The target was a putative transcriptional regulator from Gammaproteobacteria, with the sequence: MDLGQRVARVKQQNIALKPKEFQLLLLLVQNQGRVFHRDELLNKIWGYEAFPSTRTVDNHILHLRQKLPSLNIETHRGVGYRLREEQK

The starting nanobody, numbered sequentially rather than by an antibody scheme, was: EVQLVESGGGLVQPGGSLRLSCAASGYTVSSNTMGWYRQAPGKGREFVAAIFTTGLTAYADSVKGRFTISRDNSKNTVYLQMNSLRAEDTAVYYCAAWERGGIEPAYWGQGTQVTVSS

Structure prediction before any mutation:
């Protein structure tokens, strides 16, 4: 249908992300191990948008988990989220 | 001084392919997140693809399955392979680079024009 064979596979890393999902992932990956408060994430990524709430953050985290199930995104209840470091 | 220089743009028929290159100087491709944005006439600049230091790649929904971002660390260069091109892919394509801690690109190339037309 829409896939060329050669674009389908380079190390299982071809993940389609919406713009805010990309920015959320970027912030988490650059700061692995750090717990981000939901308000901090909302401010850093959506900052000047008048209507987003912290539920917008939660929905984006849900979508990242669905799209990238191997990532260890940890919920810190009542606070926010962190990407757990992986041992190598 | 950080410089990002794009090349590989041009005129191509629908269904065709192009490979864009972004050569970096003053900036280490392998140690940073890099990506591509595009801007169509009369529209804002939109995200296309990125490659993270971990090797993870991310794409906009509109290009998934057709475009592939990659890098060659020995040449300090990032590539965008564009296949199955459509008229709506017509835009100026910009190489983008981030600094640690930033969610918006810190550095941009001058852009290379891609035109998909019969």

All structures and effects on binding described here were predicted by computation, and none was measured in a laboratory.

The first candidate carried L56Q/T57S in CDR2. Neither original residue had assignable contacts, because the starting design could not be placed reliably on the target. The pair was predicted to destabilize the complex and was dropped. Its placement was also uncertain, so no contacts explained the decline.

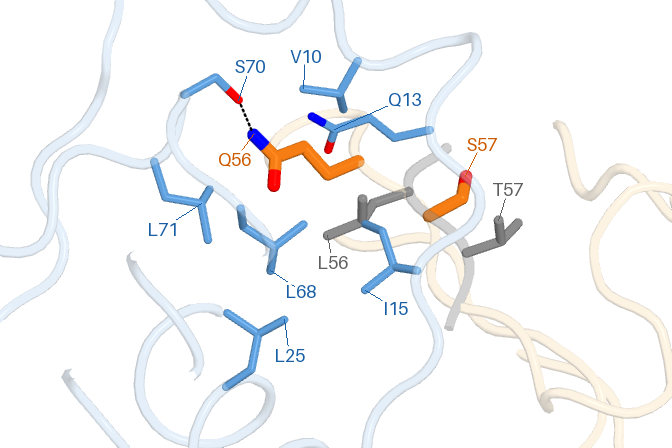
L56Q/T57S near target Gln13, Ile15 and Leu68, with old side chains in gray, new ones in orange and target residues in blue. Throughout, dashed lines are the polar contacts of just the one model drawn; the text follows the consensus of the predictions, so the two can differ.

A58V/Y59I changed the next two CDR2 residues of the starting design, likewise without known partners. Its predicted affinity far exceeded that of the start, and it became the best design so far. A defined interface emerged, with Val58 against target Leu17 and Phe22. Ile59 touched target Asn14 and Ala16 and formed backbone hydrogen bonds with Ile15 and Leu17. Both new residues are β-branched and favor extended backbones, which probably suited pairing with this target strand.

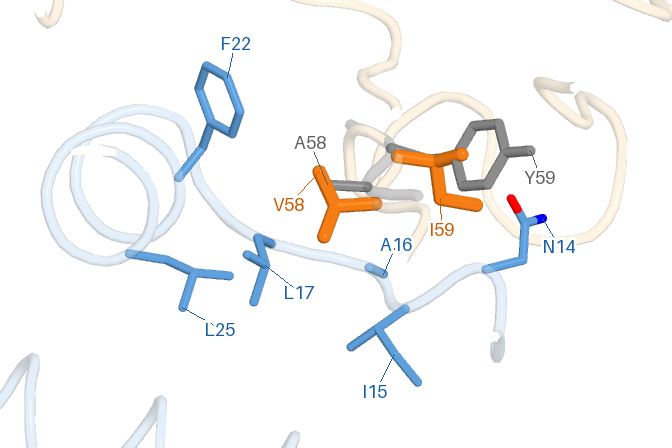
A58V/Y59I with target Asn14, Ile15, Ala16, Leu17 and Phe22.

L56Q was then tried alone, replacing a leucine that only grazed target Ile15, Leu25 and Leu68. Predicted affinity went up, and the mutation was kept. Gln56 settled against target Leu68, although binder Phe52 lost contact with target Phe22. Glutamine may have suited a partly exposed site, since its methylene groups can pack while its amide stays solvated.

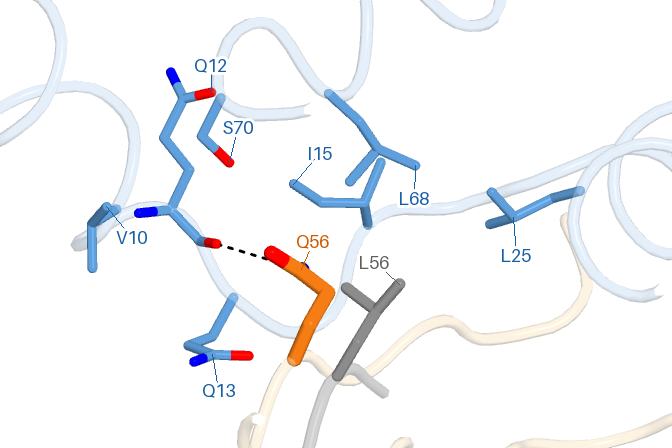
L56Q with target Ile15, Leu25, Leu68 and Ser70.

V58A shortened the CDR2 side chain resting on target Leu17 and Phe22. It greatly destabilized the modelled complex and was rejected. No reliable binding geometry remained, suggesting that valine's additional methyl groups helped anchor the nanobody on this hydrophobic patch.

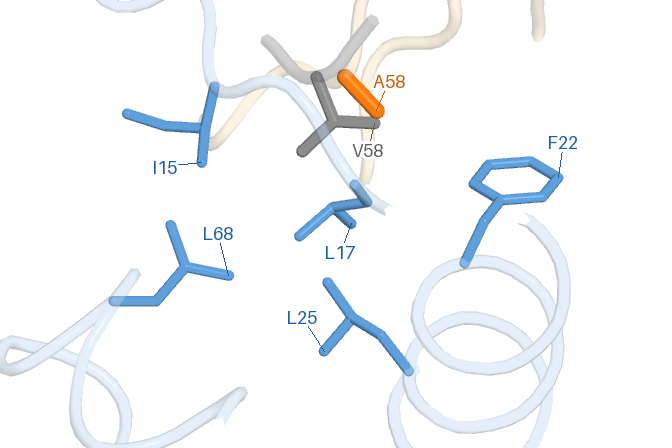
V58A with target Leu17, Phe22 and Leu25.

G55V/E99S altered CDR2 Gly55, which had no persistent partner, and CDR3 Glu99, whose backbone hydrogen-bonded to target Gln30. Computed affinity roughly equalled that of the best design so far, and the pair was not adopted. Val55 made a backbone hydrogen bond to target Gln13, while Ser99 preserved the bond to Gln30, which apparently did not require the glutamate side chain.

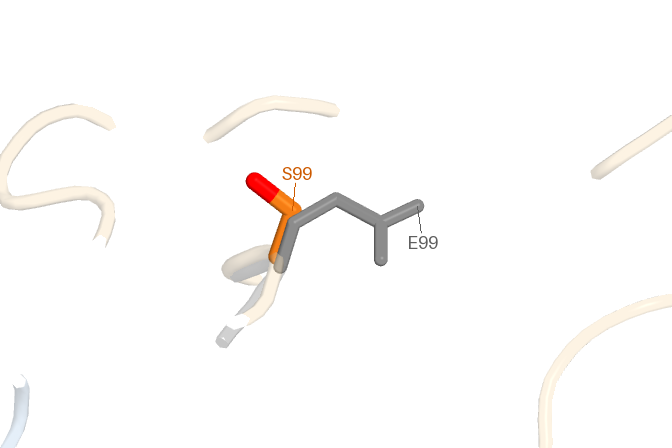
E99S, with no target residue close enough to be drawn.

E99T replaced the same glutamate, whose backbone bound target Gln30, with a small neutral residue. Predicted affinity held about steady, and Glu99 stayed. Threonine retained the hydrogen bond, again suggesting that this position contributed through its main chain rather than its charge.

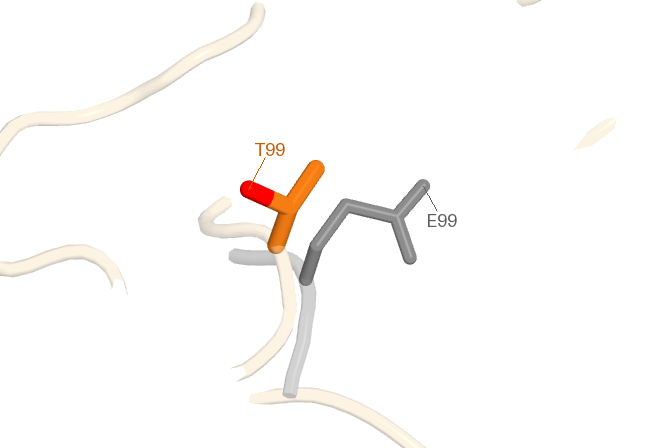
E99T, with no target residue within drawing range.

Q56L/I59Y restored two starting residues, replacing Gln56 on target Leu68 and Ile59 along the target segment from Asn14 to Leu17. The pair was predicted to destabilize the complex and was discarded. Leu56 still touched target Leu68, and Tyr59 kept the backbone pairing but lost target Ala16. Binder Thr33 and Gly102 also lost hydrogen bonds to target Gln30, while Gly101 gained one. The earlier preference for Gln56 could account for the decline, leaving the effect of tyrosine unclear. Notably, this candidate differed from the start only by A58V, which thus sufficed for a defined interface.

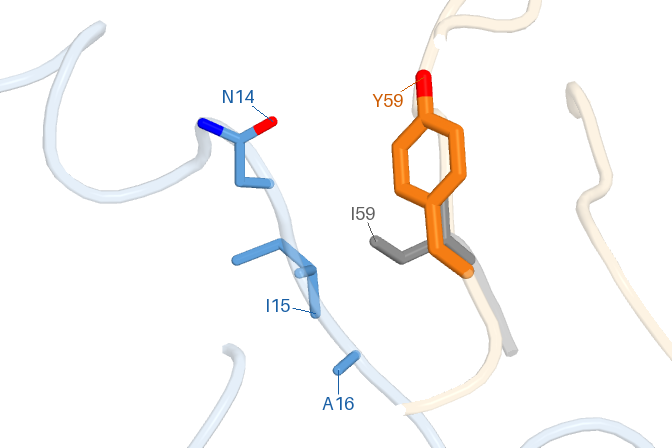
I59Y with target Asn14, Ile15 and Ala16.

G55Q added a polar side chain at a CDR2 position lacking any consistent target contact. Its predicted affinity about matched that of the best design so far, and glycine was retained. Gln55 merely brushed target Lys11, and binder Phe52 regained target Phe22. The new side chain probably buried too little surface to matter.

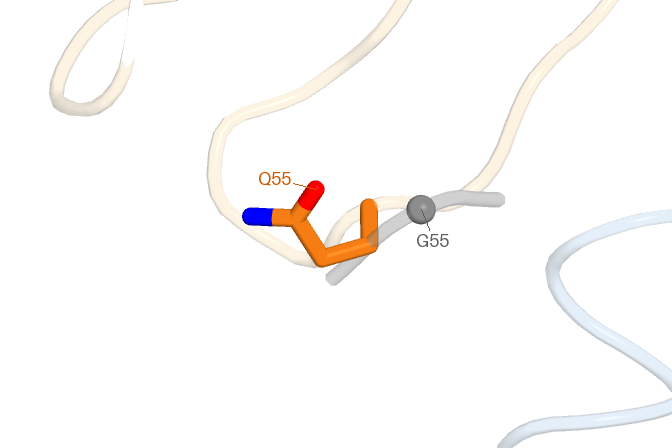
G55Q, with no target residue near enough to be shown.

F52Y/V58F added a hydroxyl to CDR2 Phe52, which lay on target Leu25, Leu26 and Val29, and enlarged Val58 beside target Leu17 and Phe22. Predicted affinity fell sharply, and neither mutation was kept. The nanobody could no longer be positioned with confidence. Crowding at position 58 or burial of the hydroxyl against a nonpolar helix could have been responsible, but the two were not separated.

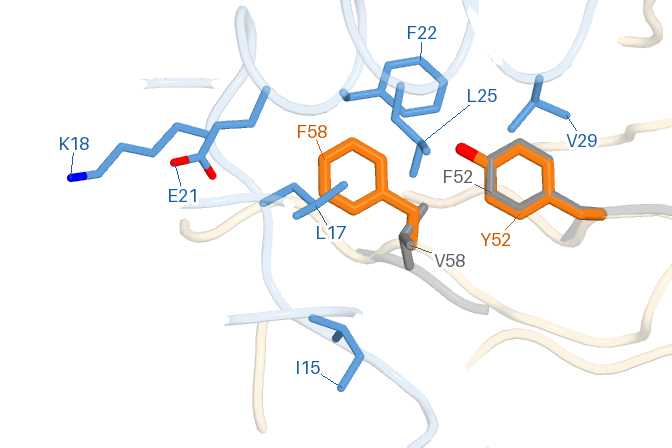
F52Y/V58F laid onto the earlier design's pose, with target Leu17, Phe22, Leu25 and Val29.

Q56I put a β-branched hydrophobic residue in place of the glutamine touching target Leu68. It strongly destabilized the predicted complex and was rejected. Ile56 reached both Leu68 and Leu71 of the target, but binder Ile59 lost its packing against target Asn14 and Ala16 and its backbone bond with Leu17. The local hydrophobic gain appeared to come at the expense of the neighboring strand pairing.

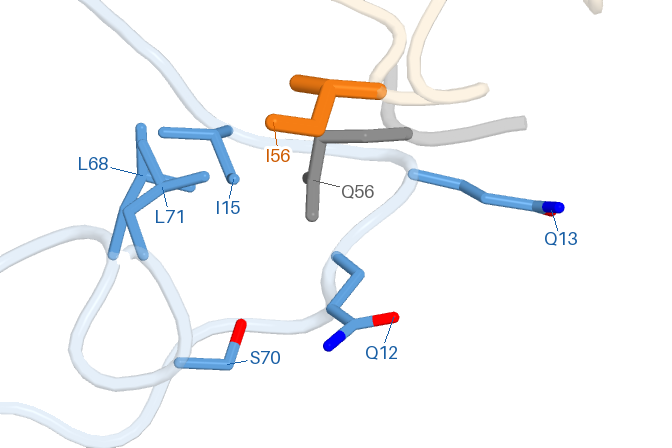
Q56I with target Ile15, Leu68, Ser70 and Leu71.

A50V enlarged a CDR2 alanine that contacted target Phe22. Its computed affinity trailed far behind that of the best design so far, so Ala50 remained. No dependable arrangement of the complex was found. The space beside the target's aromatic ring probably accommodated a methyl group but not a branched side chain.

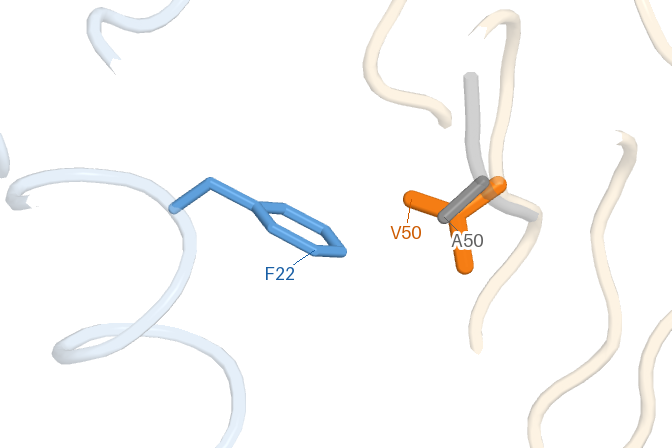
A50V with target Phe22.

V58A/I103L trimmed the valine on target Leu17 and Phe22 and reshaped CDR3 Ile103, which touched target Leu27. Predicted affinity dropped steeply, and the candidate was set aside. Ala58 retained both partners and Leu103 added target Leu26, but the bonds from binder Ile59 to target Leu17 and from binder Thr33 to target Gln30 disappeared. Given its effect alone, V58A was the likelier cause.

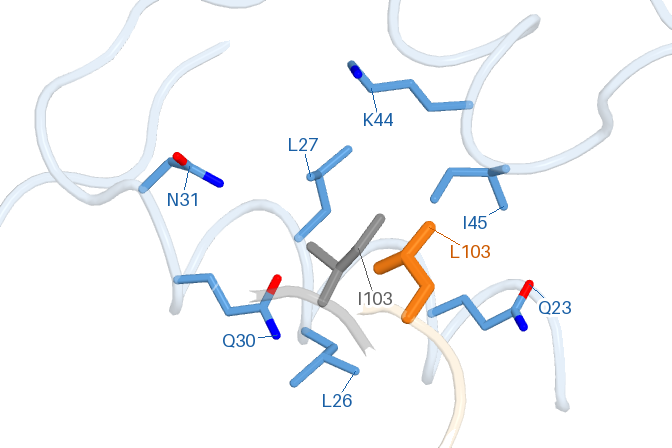
I103L with target Leu26, Leu27, Gln30 and Ile45.

Q56N/W98Q shortened the glutamine on target Leu68 and removed the CDR3 tryptophan covering target Phe22 and Leu26. The pair severely destabilized the modelled complex and was not kept. New contacts could not be assigned reliably. Loss of aromatic cover over the target helix and the shorter reach of asparagine were both plausible causes.

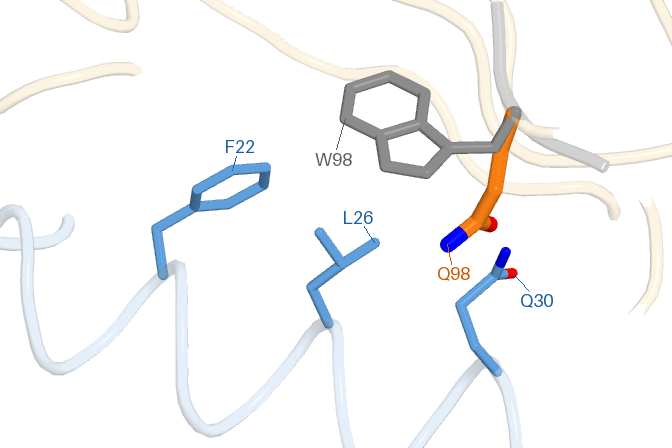
W98Q laid onto the earlier design's pose, with target Phe22, Leu26 and Gln30.

T57S/G102N changed CDR2 Thr57, which hydrogen-bonded to the backbone of target Asn14 and Ile15, and CDR3 Gly102, whose backbone bound target Gln30. Its predicted affinity exceeded that of the best design so far, and both mutations were carried forward. Ser57 extended the hydrogen-bond network to target Gln12 and Gln13, while Asn102 kept the existing bond. Nearby, binder Phe52, Thr53 and Thr54 gained contacts with target Phe22, Gln32 and Leu71, respectively. Removing threonine's methyl group may have let CDR2 fit the target loop more closely, although a contribution from Asn102 could not be excluded. The design now contained L56Q/T57S, which had been unfavorable at the start, suggesting that their value depended on the surrounding interface.

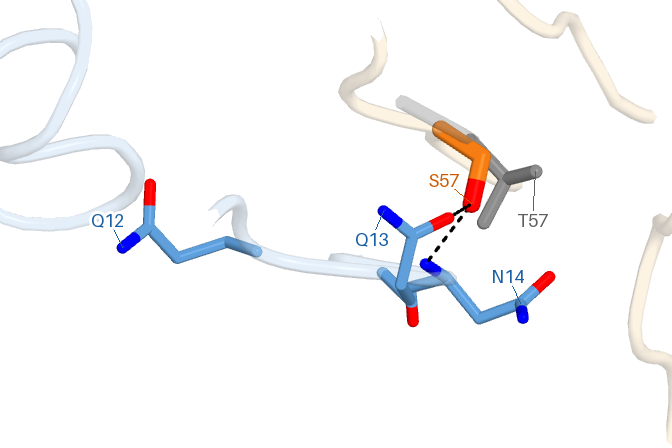
T57S with target Gln12, Gln13 and Asn14.

Q56L/S57T reverted those two positions. By then Gln56 touched target Lys11, Leu68 and Leu71 and hydrogen-bonded to Ser70, while Ser57 bound target Gln12 through Ile15. Predicted affinity went down sharply, and the reversion was discarded. Leu56 touched only target Gln12, with which Thr57 no longer paired, and binder Thr33, Thr53 and Thr54 lost hydrogen bonds to the target. Together, the two more polar residues seemed to support the fit of the wider loop.

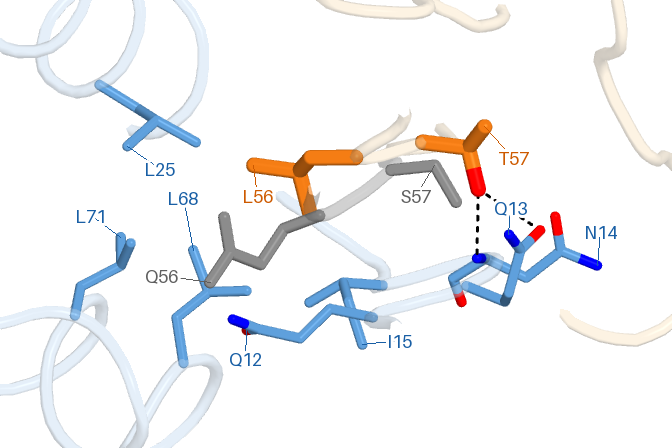
Q56L/S57T with target Gln12, Gln13, Asn14, Ile15, Leu68 and Leu71.

I59V/W98F reduced two side chains, Ile59 on target Asn14 and Ala16 and Trp98, now on target Leu26 alone. The pair was predicted to destabilize the complex and was dropped. Both replacements kept their partners, but binder Thr53 lost target Gln32, and Thr54 lost target Lys11 and Leu71. The smaller residues may have packed less fully and shifted CDR2, though neither could be singled out.

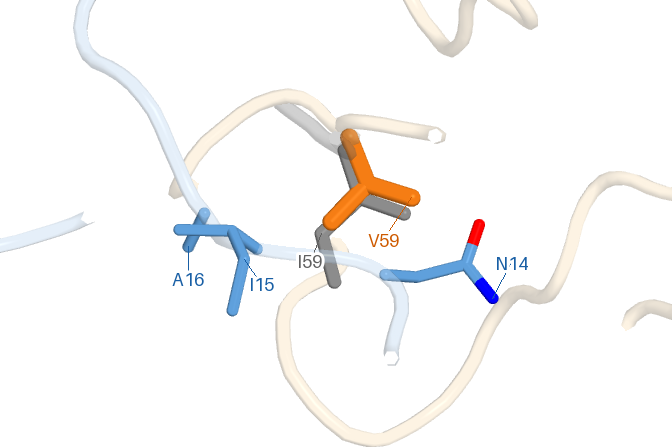
I59V with target Asn14, Ile15 and Ala16.

F52L/V58A replaced the ring spanning target Phe22, Leu25, Leu26 and Val29 and shortened the valine on target Leu17 and Phe22. Its computed affinity fell far short of that of the best design so far, and it was rejected. Both new residues reached the same partners, but binder Thr33, Thr53 and Thr54 lost hydrogen bonds to the target. The result matched the other V58A candidates, so the effect of Leu52 itself remained unresolved.

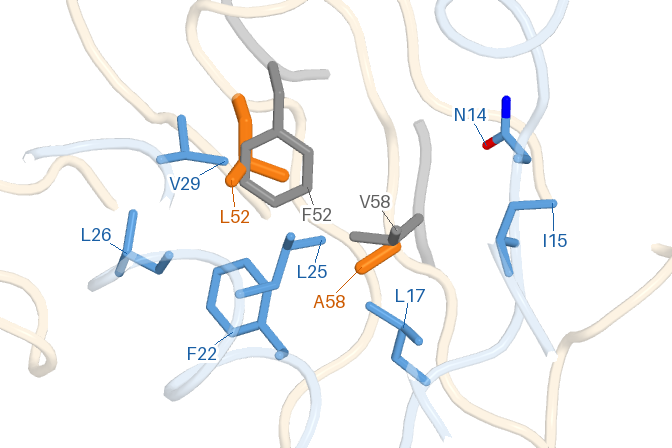
F52L/V58A with target Leu17, Phe22, Leu25, Leu26 and Val29.

The best design overall carried L56Q/T57S/A58V/Y59I/G102N, had a confidently modelled interface and was predicted to bind far better than the start. Its sequence was: EVQLVESGGGLVQPGGSLRLSCAASGYTVSSNTMGWYRQAPGKGREFVAAIFTTGQSVIADSVKGRFTISRDNSKNTVYLQMNSLRAEDTAVYYCAAWERGNIEPAYWGQGTQVTVSS

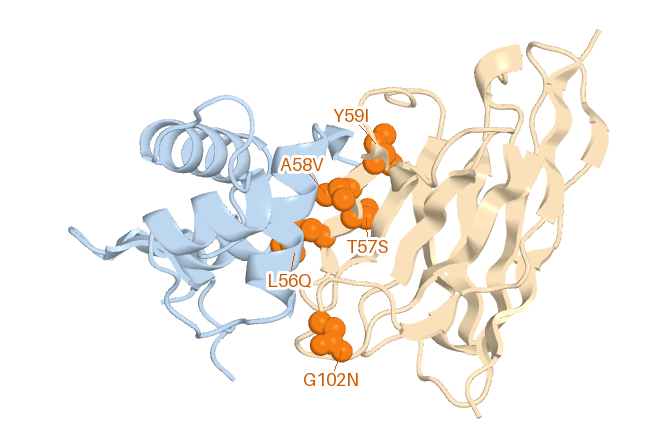
The whole final complex, with the target in pale blue, the nanobody in pale orange and side chains that differ from the start as orange spheres.

The predictions favored a binder that paired CDR2 with the target backbone from Gln12 to Leu17 and covered the adjacent hydrophobic helix. Valine at binder position 58, against target Leu17 and Phe22, was the best-supported requirement, and glutamine at 56 was preferred to leucine or isoleucine. Small, polar Ser57 and β-branched Ile59 supplied much of the backbone pairing, although neither was tested alone. On the helix, the favored design placed a small Ala50, aromatic Phe52 and Trp98, and aliphatic Ile103. CDR3 bound target Gln30 through its backbone, and binder positions 55 and 99 tolerated the substitutions tried without benefit.

The predictions argued against alanine at binder position 58, valine at 50 and aliphatic residues at 56. Paired mutations also cautioned against phenylalanine at 58, replacing Phe52 or shrinking Trp98. Added hydrophobic contacts did not improve predicted binding when the backbone pairing with the target was disrupted.